# Designing a minibinder against a plasmid stabilization protein

The target is a plasmid stabilization protein from Pseudomonadota.

Target sequence: MKVVFLKEAEADLHDLRTYFIQQFSNAAWLAHSRKLKQATLKLAKFPQIGSVPDEIAHLGLLQYRHFVIGQTRVIYEIQPDIIIHIVCDTRRNMRTLLTQRLLRA

Starting binder sequence: SGKYSKEELREYLMEAQEIISELASNKDFDRFLVEWLSIDDEDIFYERMGRFVLEWAKNNEELKGERYDRAVEIAELLVENAQ

Backbone model:
Amino acid sequence: MKVVFLKEAEADLHDLRTYFIQQFSNAAWLAHSRKLKQATLKLAKFPQIGSVPDEIAHLGLLQYRHFVIGQTRVIYEIQPDIIIHIVCDTRRNMRTLLTQRLLRA
Amino acid sequence: SGKYSKEELREYLMEAQEIISELASNKDFDRFLVEWLSIDDEDIFYERMGRFVLEWAKNNEELKGERYDRAVEIAELLVENAQ
Repeated sequence: MKVVFLKEAEADLHDLRTYFIQQFSNAAWLAHSRKLKQATLKLAKFPQIGSVPDEIAHLGLLQYRHFVIGQTRVIYEIQPDIIIHIVCDTRRNMRTLLTQRLLRA
Repeated sequence: SGKYSKEELREYLMEAQEIISELASNKDFDRFLVEWLSIDDEDIFYERMGRFVLEWAKNNEELKGERYDRAVEIAELLVENAQ
């Protein structure tokens, strides 16, 4: 199954990298990016491995799922392909992200 | 039909990732990362990554040196393995 990043999710990866290097190191980011790669490989084989977040389920948006790798949250949707919508730090306010990204669609 | 195992190809690409993270601009590395994290037909994945690195190298010849040359070598290996 294909895994595709939306343009906004690509920008999220850039922001995540910048934050991670600033707070930790380039070596820590490379190690984390390898964990992200393993997660995308697993997602491609088992698209329903993530869960629907309670905040999203409460809004009736049952098509969106998430998983967490360390301090990174990935929000995705299963169309014919797996579409990555959001990549963010787990400490980000979920309600704010949902309002800004998913509900405007 | 390649002369390298999937594990060998993965190890080569991880080495290329380290080199690209060291040498590339933030913009070019982020493009590499998106390509690397995206999942497509497994049979073409390593060729696609190899071609990405070759195009990057072509556009960044001012970075020539030992590490740059190693990244090009890996990229050529990845493309050749698919042929």

Every structure and every verdict on binding here comes from a computed prediction of the interface, not from measurement.

## The binder's first and second helices

How does the starting design respond to Ser21→Leu, Glu35→Arg and Trp36→Arg together?

Predicted binding is far weaker, so the start remains the running best. Originally, binder Ser21 touches target Leu30, binder Glu35 has no stable partner, and binder Trp36 lies against target Ser33, Arg34 and Lys37. The variant cannot be placed reliably. Added arginines near that basic patch may be repelled, but no single change can be blamed.

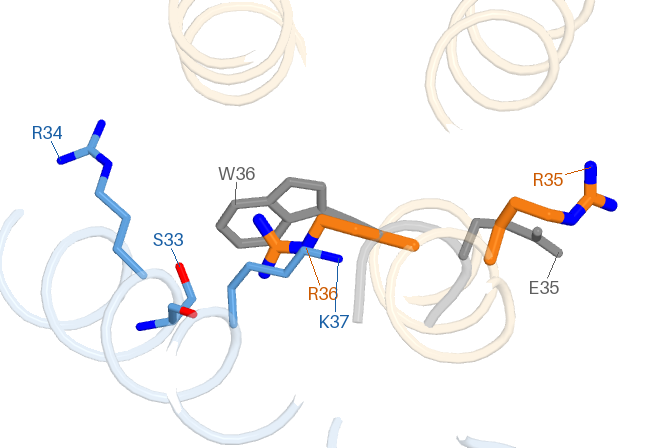
Trp36→Arg and Glu35→Arg are overlaid on the earlier pose near target Ser33, Arg34 and Lys37, with old side chains gray, new ones orange and target residues blue. The close-ups each come from a single predicted structure, whose polar contacts are dashed; some don't hold up in repeat predictions, and the text doesn't count them.

What does Asp30→Trp do in the second helix?

This variant comes out far behind in the prediction. Binder Asp30 rests against target His14 and hydrogen bonds to it, whereas the tryptophan version has no dependable pose. The large ring probably cannot reproduce that compact polar pairing.

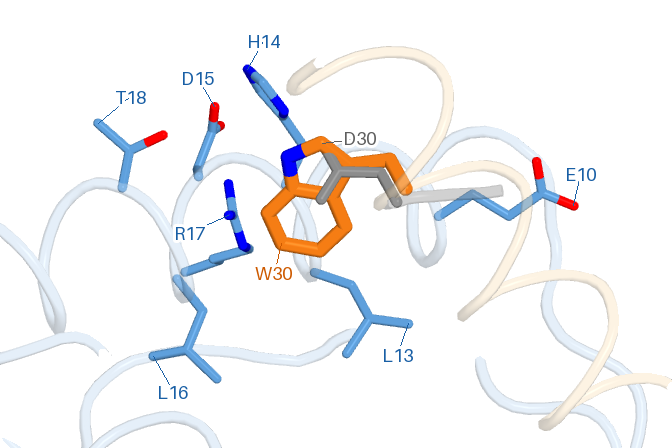
Asp30→Trp is superimposed on the earlier pose beside target Glu10, Leu13, His14 and Arg17.

Does the charge reversal Arg10→Glu in the first helix matter?

It is predicted to improve binding greatly, and Glu10 is carried forward in the new running best. Neither side chain contacts the target steadily, so contacts do not explain the gain. A negative charge may simply suit a target face bearing Arg34 and Lys37.

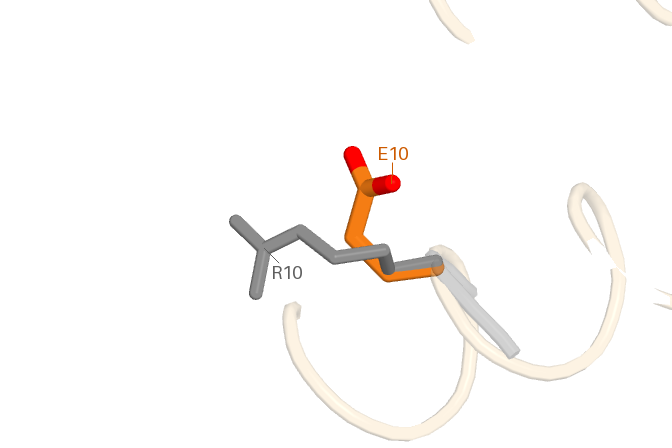
Arg10→Glu is shown with no target residue near enough to draw.

What follows from combining Asp30→Glu, Leu37→Arg and Asp40→Ser?

The result is a far poorer predicted binder, with no trustworthy pose. In the running best, binder Asp30 pairs with target His14, binder Leu37 nestles among target Phe5, Leu13, Leu36 and Lys37, and binder Asp40 forms a salt bridge with target Lys2. Burying arginine in the leucine's largely hydrophobic site is plausibly costly, though its effect is not isolated.

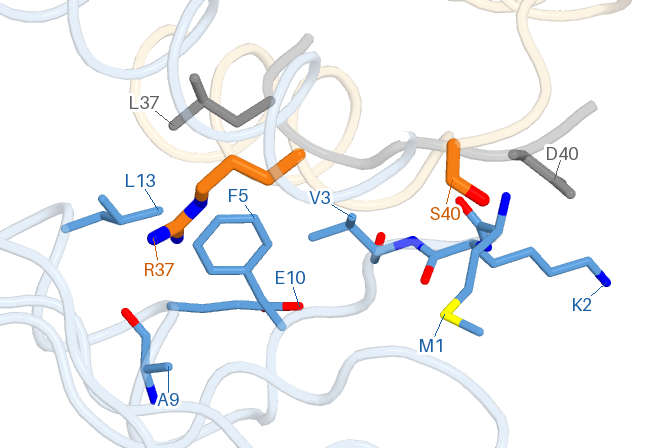
Leu37→Arg and Asp40→Ser are overlaid on the earlier pose near target Lys2, Phe5 and Leu13.

How does Ser38→Phe fare at the end of the second helix?

It is predicted to bind much worse. Binder Ser38 only grazes target Val3, Phe5 and Lys37, and with phenylalanine the binder's placement becomes uncertain. A lightly contacting residue need not have room around it, and the ring may disturb the neighboring fit.

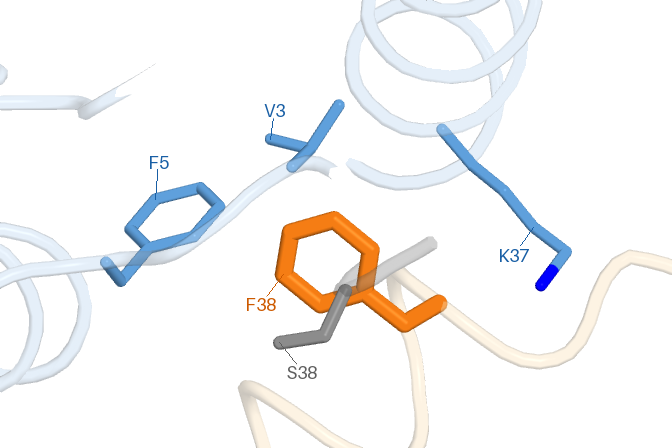
Ser38→Phe appears with target Val3, Phe5 and Lys37.

## Around target Trp29 and Leu30

What is the effect of adding a hydroxyl through Phe29→Tyr?

Predicted binding is far stronger, and Tyr29 joins Glu10 in the running best. From the second helix, binder Phe29 leans on target Arg17. Tyrosine keeps that contact and also touches and hydrogen bonds to target Trp29, so it likely helps by adding a polar link without sacrificing the ring. Nearby, binder Glu18 gains contact with target Leu30, and binder Ser21 gains a backbone hydrogen bond with target Arg17.

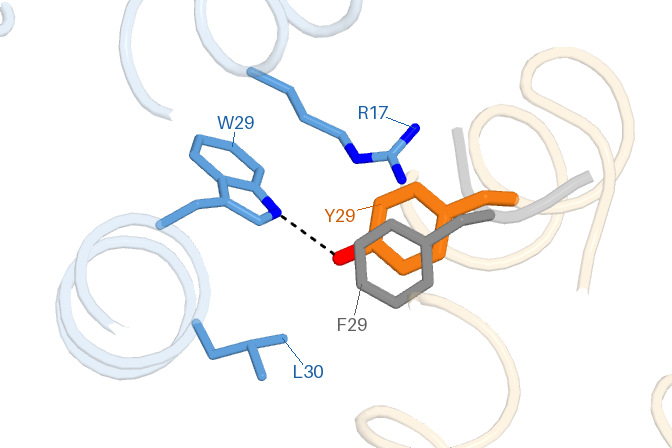
Phe29→Tyr is drawn beside target Arg17, Trp29 and Leu30.

Where do Met14→Lys, Ser21→Gln and Trp36→Asn leave the design?

They put it far behind in the prediction. Binder Lys14 touches target Arg34 as methionine does, but brings like charges together. Binder Gln21 keeps a hydrogen bond to target Asn26 and reaches target Leu30. Binder Asn36 retains the backbone hydrogen bond with target Lys37 but loses tryptophan's packing, although binder Phe45 now meets that lysine. Repulsion and lost packing may both contribute.

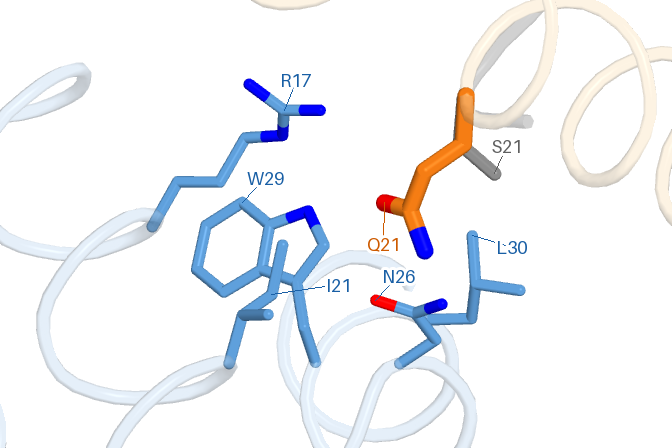
Ser21→Gln is shown among target Arg17, Ile21, Asn26, Trp29 and Leu30.

## Around target Phe5, Leu13 and Leu36

What happens when Leu37→Val shortens a side chain in the second helix?

Predicted binding is about the same, and the running best keeps leucine. Valine no longer reaches target Leu13 but still meets target Phe5, Leu36 and Lys37 and preserves the backbone hydrogen bond with target Thr40. The site appears to tolerate a smaller aliphatic group.

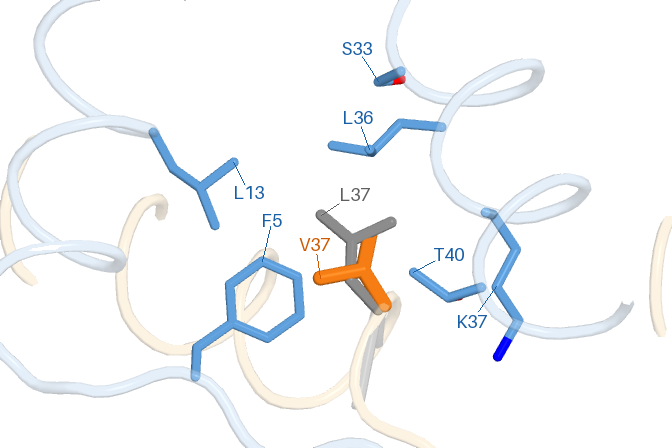
Leu37→Val is drawn with target Phe5, Leu13, Leu36, Lys37 and Thr40.

How do Leu33→Phe, Ser38→Phe and Asp40→Asn perform as a set?

They are predicted to impair binding. Binder Phe33 keeps leucine's contacts with target Leu13 and Trp29 and adds target Ser33 and Leu36. Binder positions 38 and 40, previously in only faint contact, now engage: Phe38 touches target Lys2, while Asn40 meets target Ala44 and hydrogen bonds to the backbone of target Met1.

Binder Glu10 and Glu11 also gain salt bridges with target Arg34. However, binder Trp36 leaves that arginine, and backbone hydrogen bonds with target Thr40 and Val3 disappear. These losses may outweigh the new contacts.

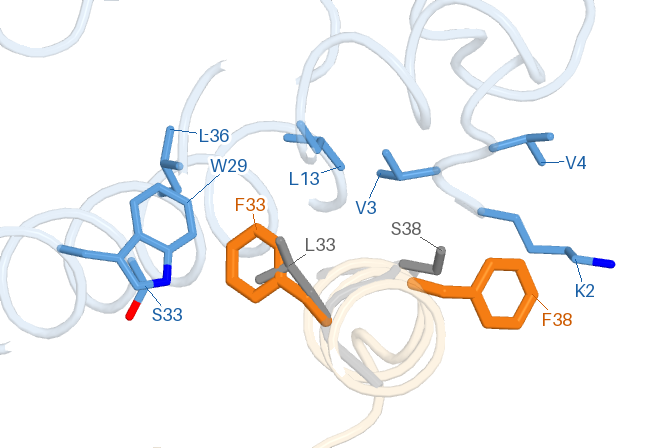
Leu33→Phe and Ser38→Phe appear near target Lys2, Leu13, Trp29, Ser33 and Leu36.

## From the binder's first helix to the loop after its second

What comes of Glu18→Met in the first helix?

The variant is a poorer predicted binder. Both side chains rest on target Leu30, so the contacts offer no explanation. Removing a negative charge near a basic target surface is one possible cause.

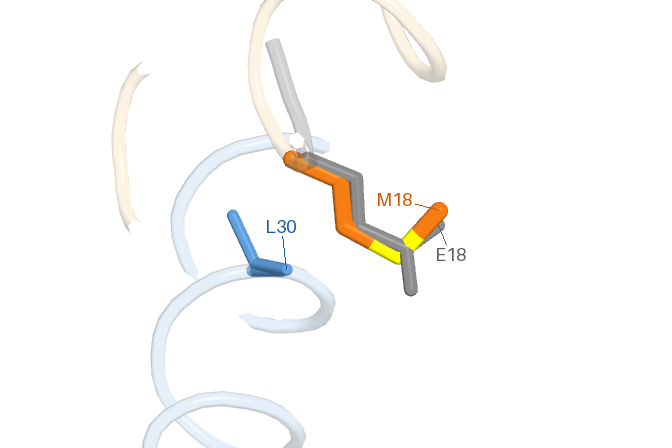
Glu18→Met is shown next to target Leu30.

How does a variant with Ser21→Phe, Asn26→Trp and Tyr29→Glu compare?

It is predicted to bind far worse. Binder position 21 trades hydrogen bonds with target Arg17 and Asn26 for packing against target Trp29 and Leu30. Binder Trp26 lies against target His14 and Arg17 but lacks asparagine's hydrogen bond to the latter. Binder Glu29 forms a salt bridge with that arginine while giving up tyrosine's hold on target Trp29. The new contacts apparently fail to replace the old network.

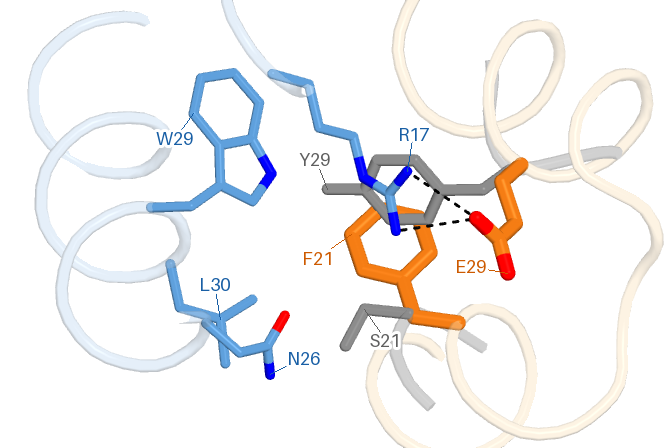
Ser21→Phe and Tyr29→Glu are drawn with target Arg17, Asn26, Trp29 and Leu30.

Does Ile39→Trp in the loop alter the prediction?

The two designs come out roughly level, so Ile39 stays. Isoleucine touches target Val3, Thr40, Leu41 and Ala44 and pairs backbone to backbone with that valine. Tryptophan instead meets target Lys2 and makes a backbone hydrogen bond with target Lys37. Binder Ser38 takes over the pairing with target Val3, and binder Asp41 reaches target Leu41, suggesting that the loop rearranges to compensate.

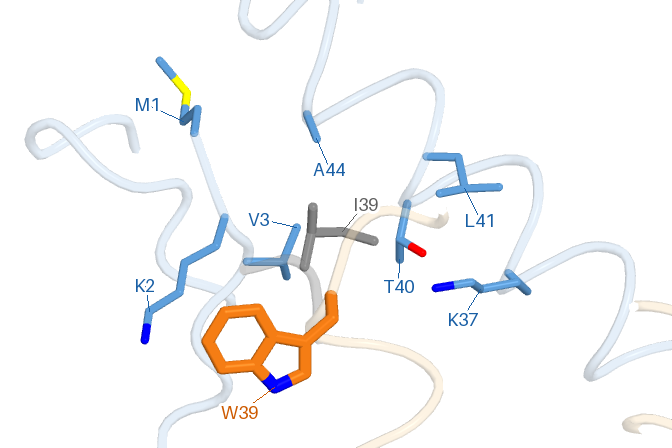
Ile39→Trp appears among target Lys2, Val3, Lys37, Thr40, Leu41 and Ala44.

## Around target His14 and Arg17

What do Met14→Ile, Tyr29→Phe and Asp30→Ala do together?

Predicted binding becomes much weaker, and no reliable pose emerges. In the running best, these binder residues contact target Arg34, Trp29 and His14, respectively. Phenylalanine and alanine lack the groups that hydrogen bond to the last two. That is a likely cost, consistent with the earlier comparison at position 29, while the share due to Ile14 is unknown.

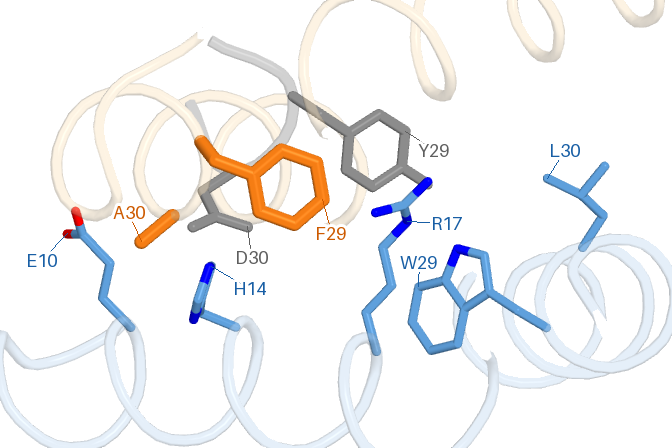
Tyr29→Phe and Asp30→Ala are superimposed on the earlier pose near target His14, Arg17 and Trp29.

What results from Ser21→Tyr, Tyr29→Glu and Val34→Tyr?

This set falls far behind in the prediction. Binder Tyr21 touches target Arg17 and Trp29 without serine's hydrogen bonds, and binder Tyr34 adds target Phe5 to valine's contact with target Glu10. Binder Glu29 again pairs with target Arg17 and loses target Trp29, while binder Asn26 loses its hydrogen bond to the arginine. Both variants with Glu29 fare badly, which suggests a salt bridge is no substitute for tyrosine, though both also put a ring at position 21.

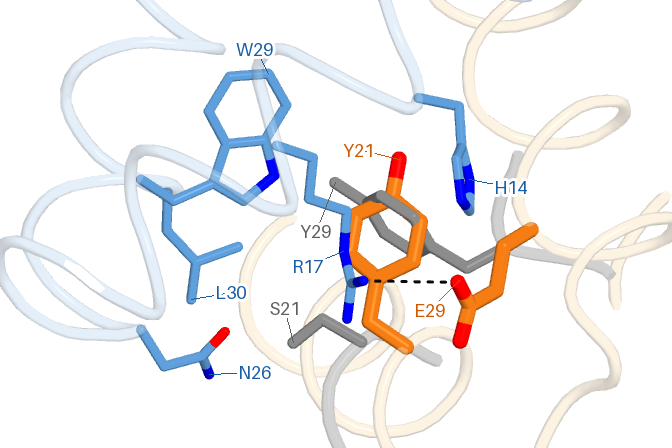
Ser21→Tyr and Tyr29→Glu are shown with target His14, Arg17, Asn26, Trp29 and Leu30.

What does Asp30→Ser do on its own?

It is predicted to impair binding severely. Serine hardly reaches target His14, and aspartate's hydrogen bond is gone. Since both a larger and a smaller replacement do badly alone, this binder position probably depends on aspartate's particular reach and charge.

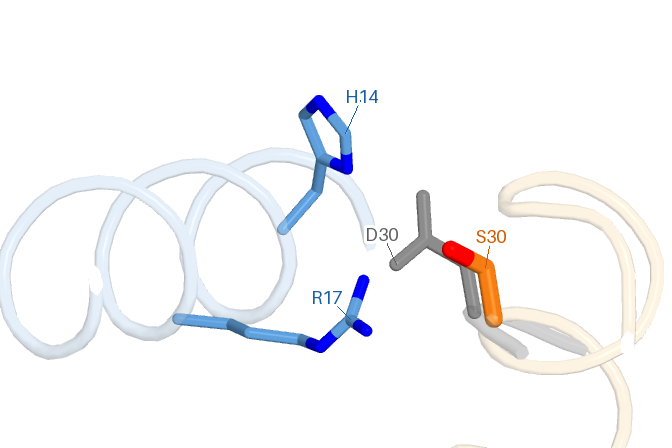
Asp30→Ser is drawn beside target His14 and Arg17.

How does the design fare with Ser21→Leu, Asn26→Asp and Phe45→Leu?

It comes out ahead in the prediction and becomes the running best. Binder Leu21 exchanges serine's hydrogen bonds for packing against target Ile21, Asn26 and Leu30. Binder Asp26 turns a hydrogen bond with target Arg17 into a salt bridge and touches target His14. In the third helix, binder Leu45 settles against target Lys37, which phenylalanine only brushes.

Elsewhere, binder Glu10 and Glu11 gain salt bridges with target Arg34, while some packing against target Trp29 and Arg34 and the backbone pairing with target Val3 are lost. Better charge pairing and hydrophobic fit may explain the gain, but no change earns the credit alone. Leu21 also appears in the first variant, a reminder that a set's outcome does not judge each member.

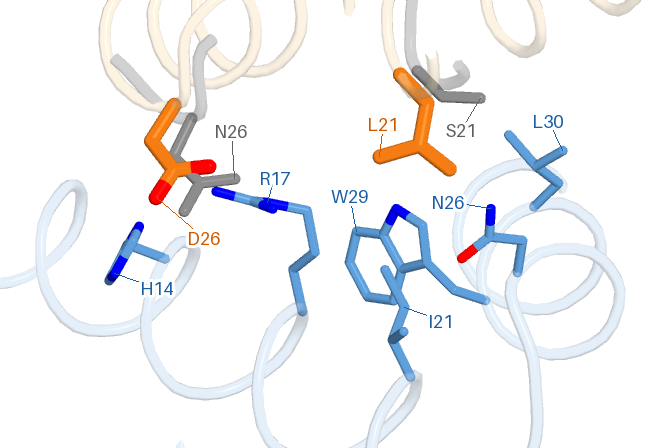
Ser21→Leu and Asn26→Asp appear with target His14, Arg17, Ile21, Asn26 and Leu30.

## What this target wants from a binder

The best design overall carries Arg10→Glu, Ser21→Leu, Asn26→Asp, Phe29→Tyr and Phe45→Leu. It is predicted to bind far better than the start, and its interface is modelled with confidence.

Final binder sequence: SGKYSKEELEEYLMEAQEIILELASDKDYDRFLVEWLSIDDEDILYERMGRFVLEWAKNNEELKGERYDRAVEIAELLVENAQ

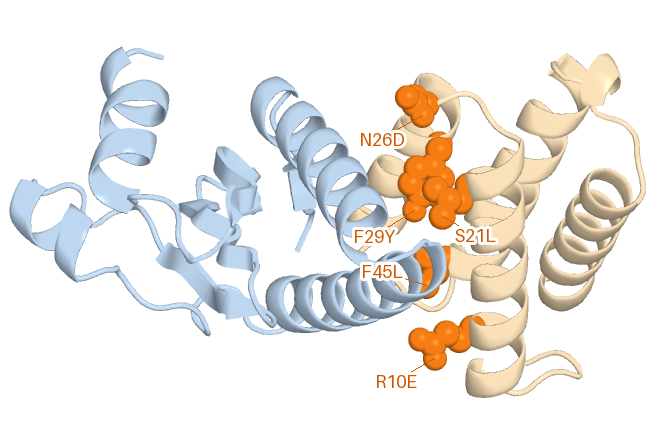
The whole final complex shows the target in pale blue, the binder in pale orange and the side chains that differ from the start as orange spheres.

The predictions favor acidic binder residues facing this target's basic surface. Single changes support Asp30 against target His14 and glutamate at binder positions 10 and 18. They also support Tyr29, whose ring lies on target Arg17 while it hydrogen bonds to target Trp29. Binder Leu21, Asp26 and Leu45 are favored as a group.

The modelled hydrophobic contact rests on binder Met14, Leu33, Trp36 and an aliphatic residue at position 37, where leucine and valine perform alike. Loop position 39 accepts either isoleucine or tryptophan.

The predictions disfavor replacing binder Asp30 or putting phenylalanine at position 38. With less certainty, because the evidence comes from combined changes, they also disfavor positive charge at binder positions 14 and 35 to 37, loss of Trp36, aromatic rings at 21 and glutamate at 29.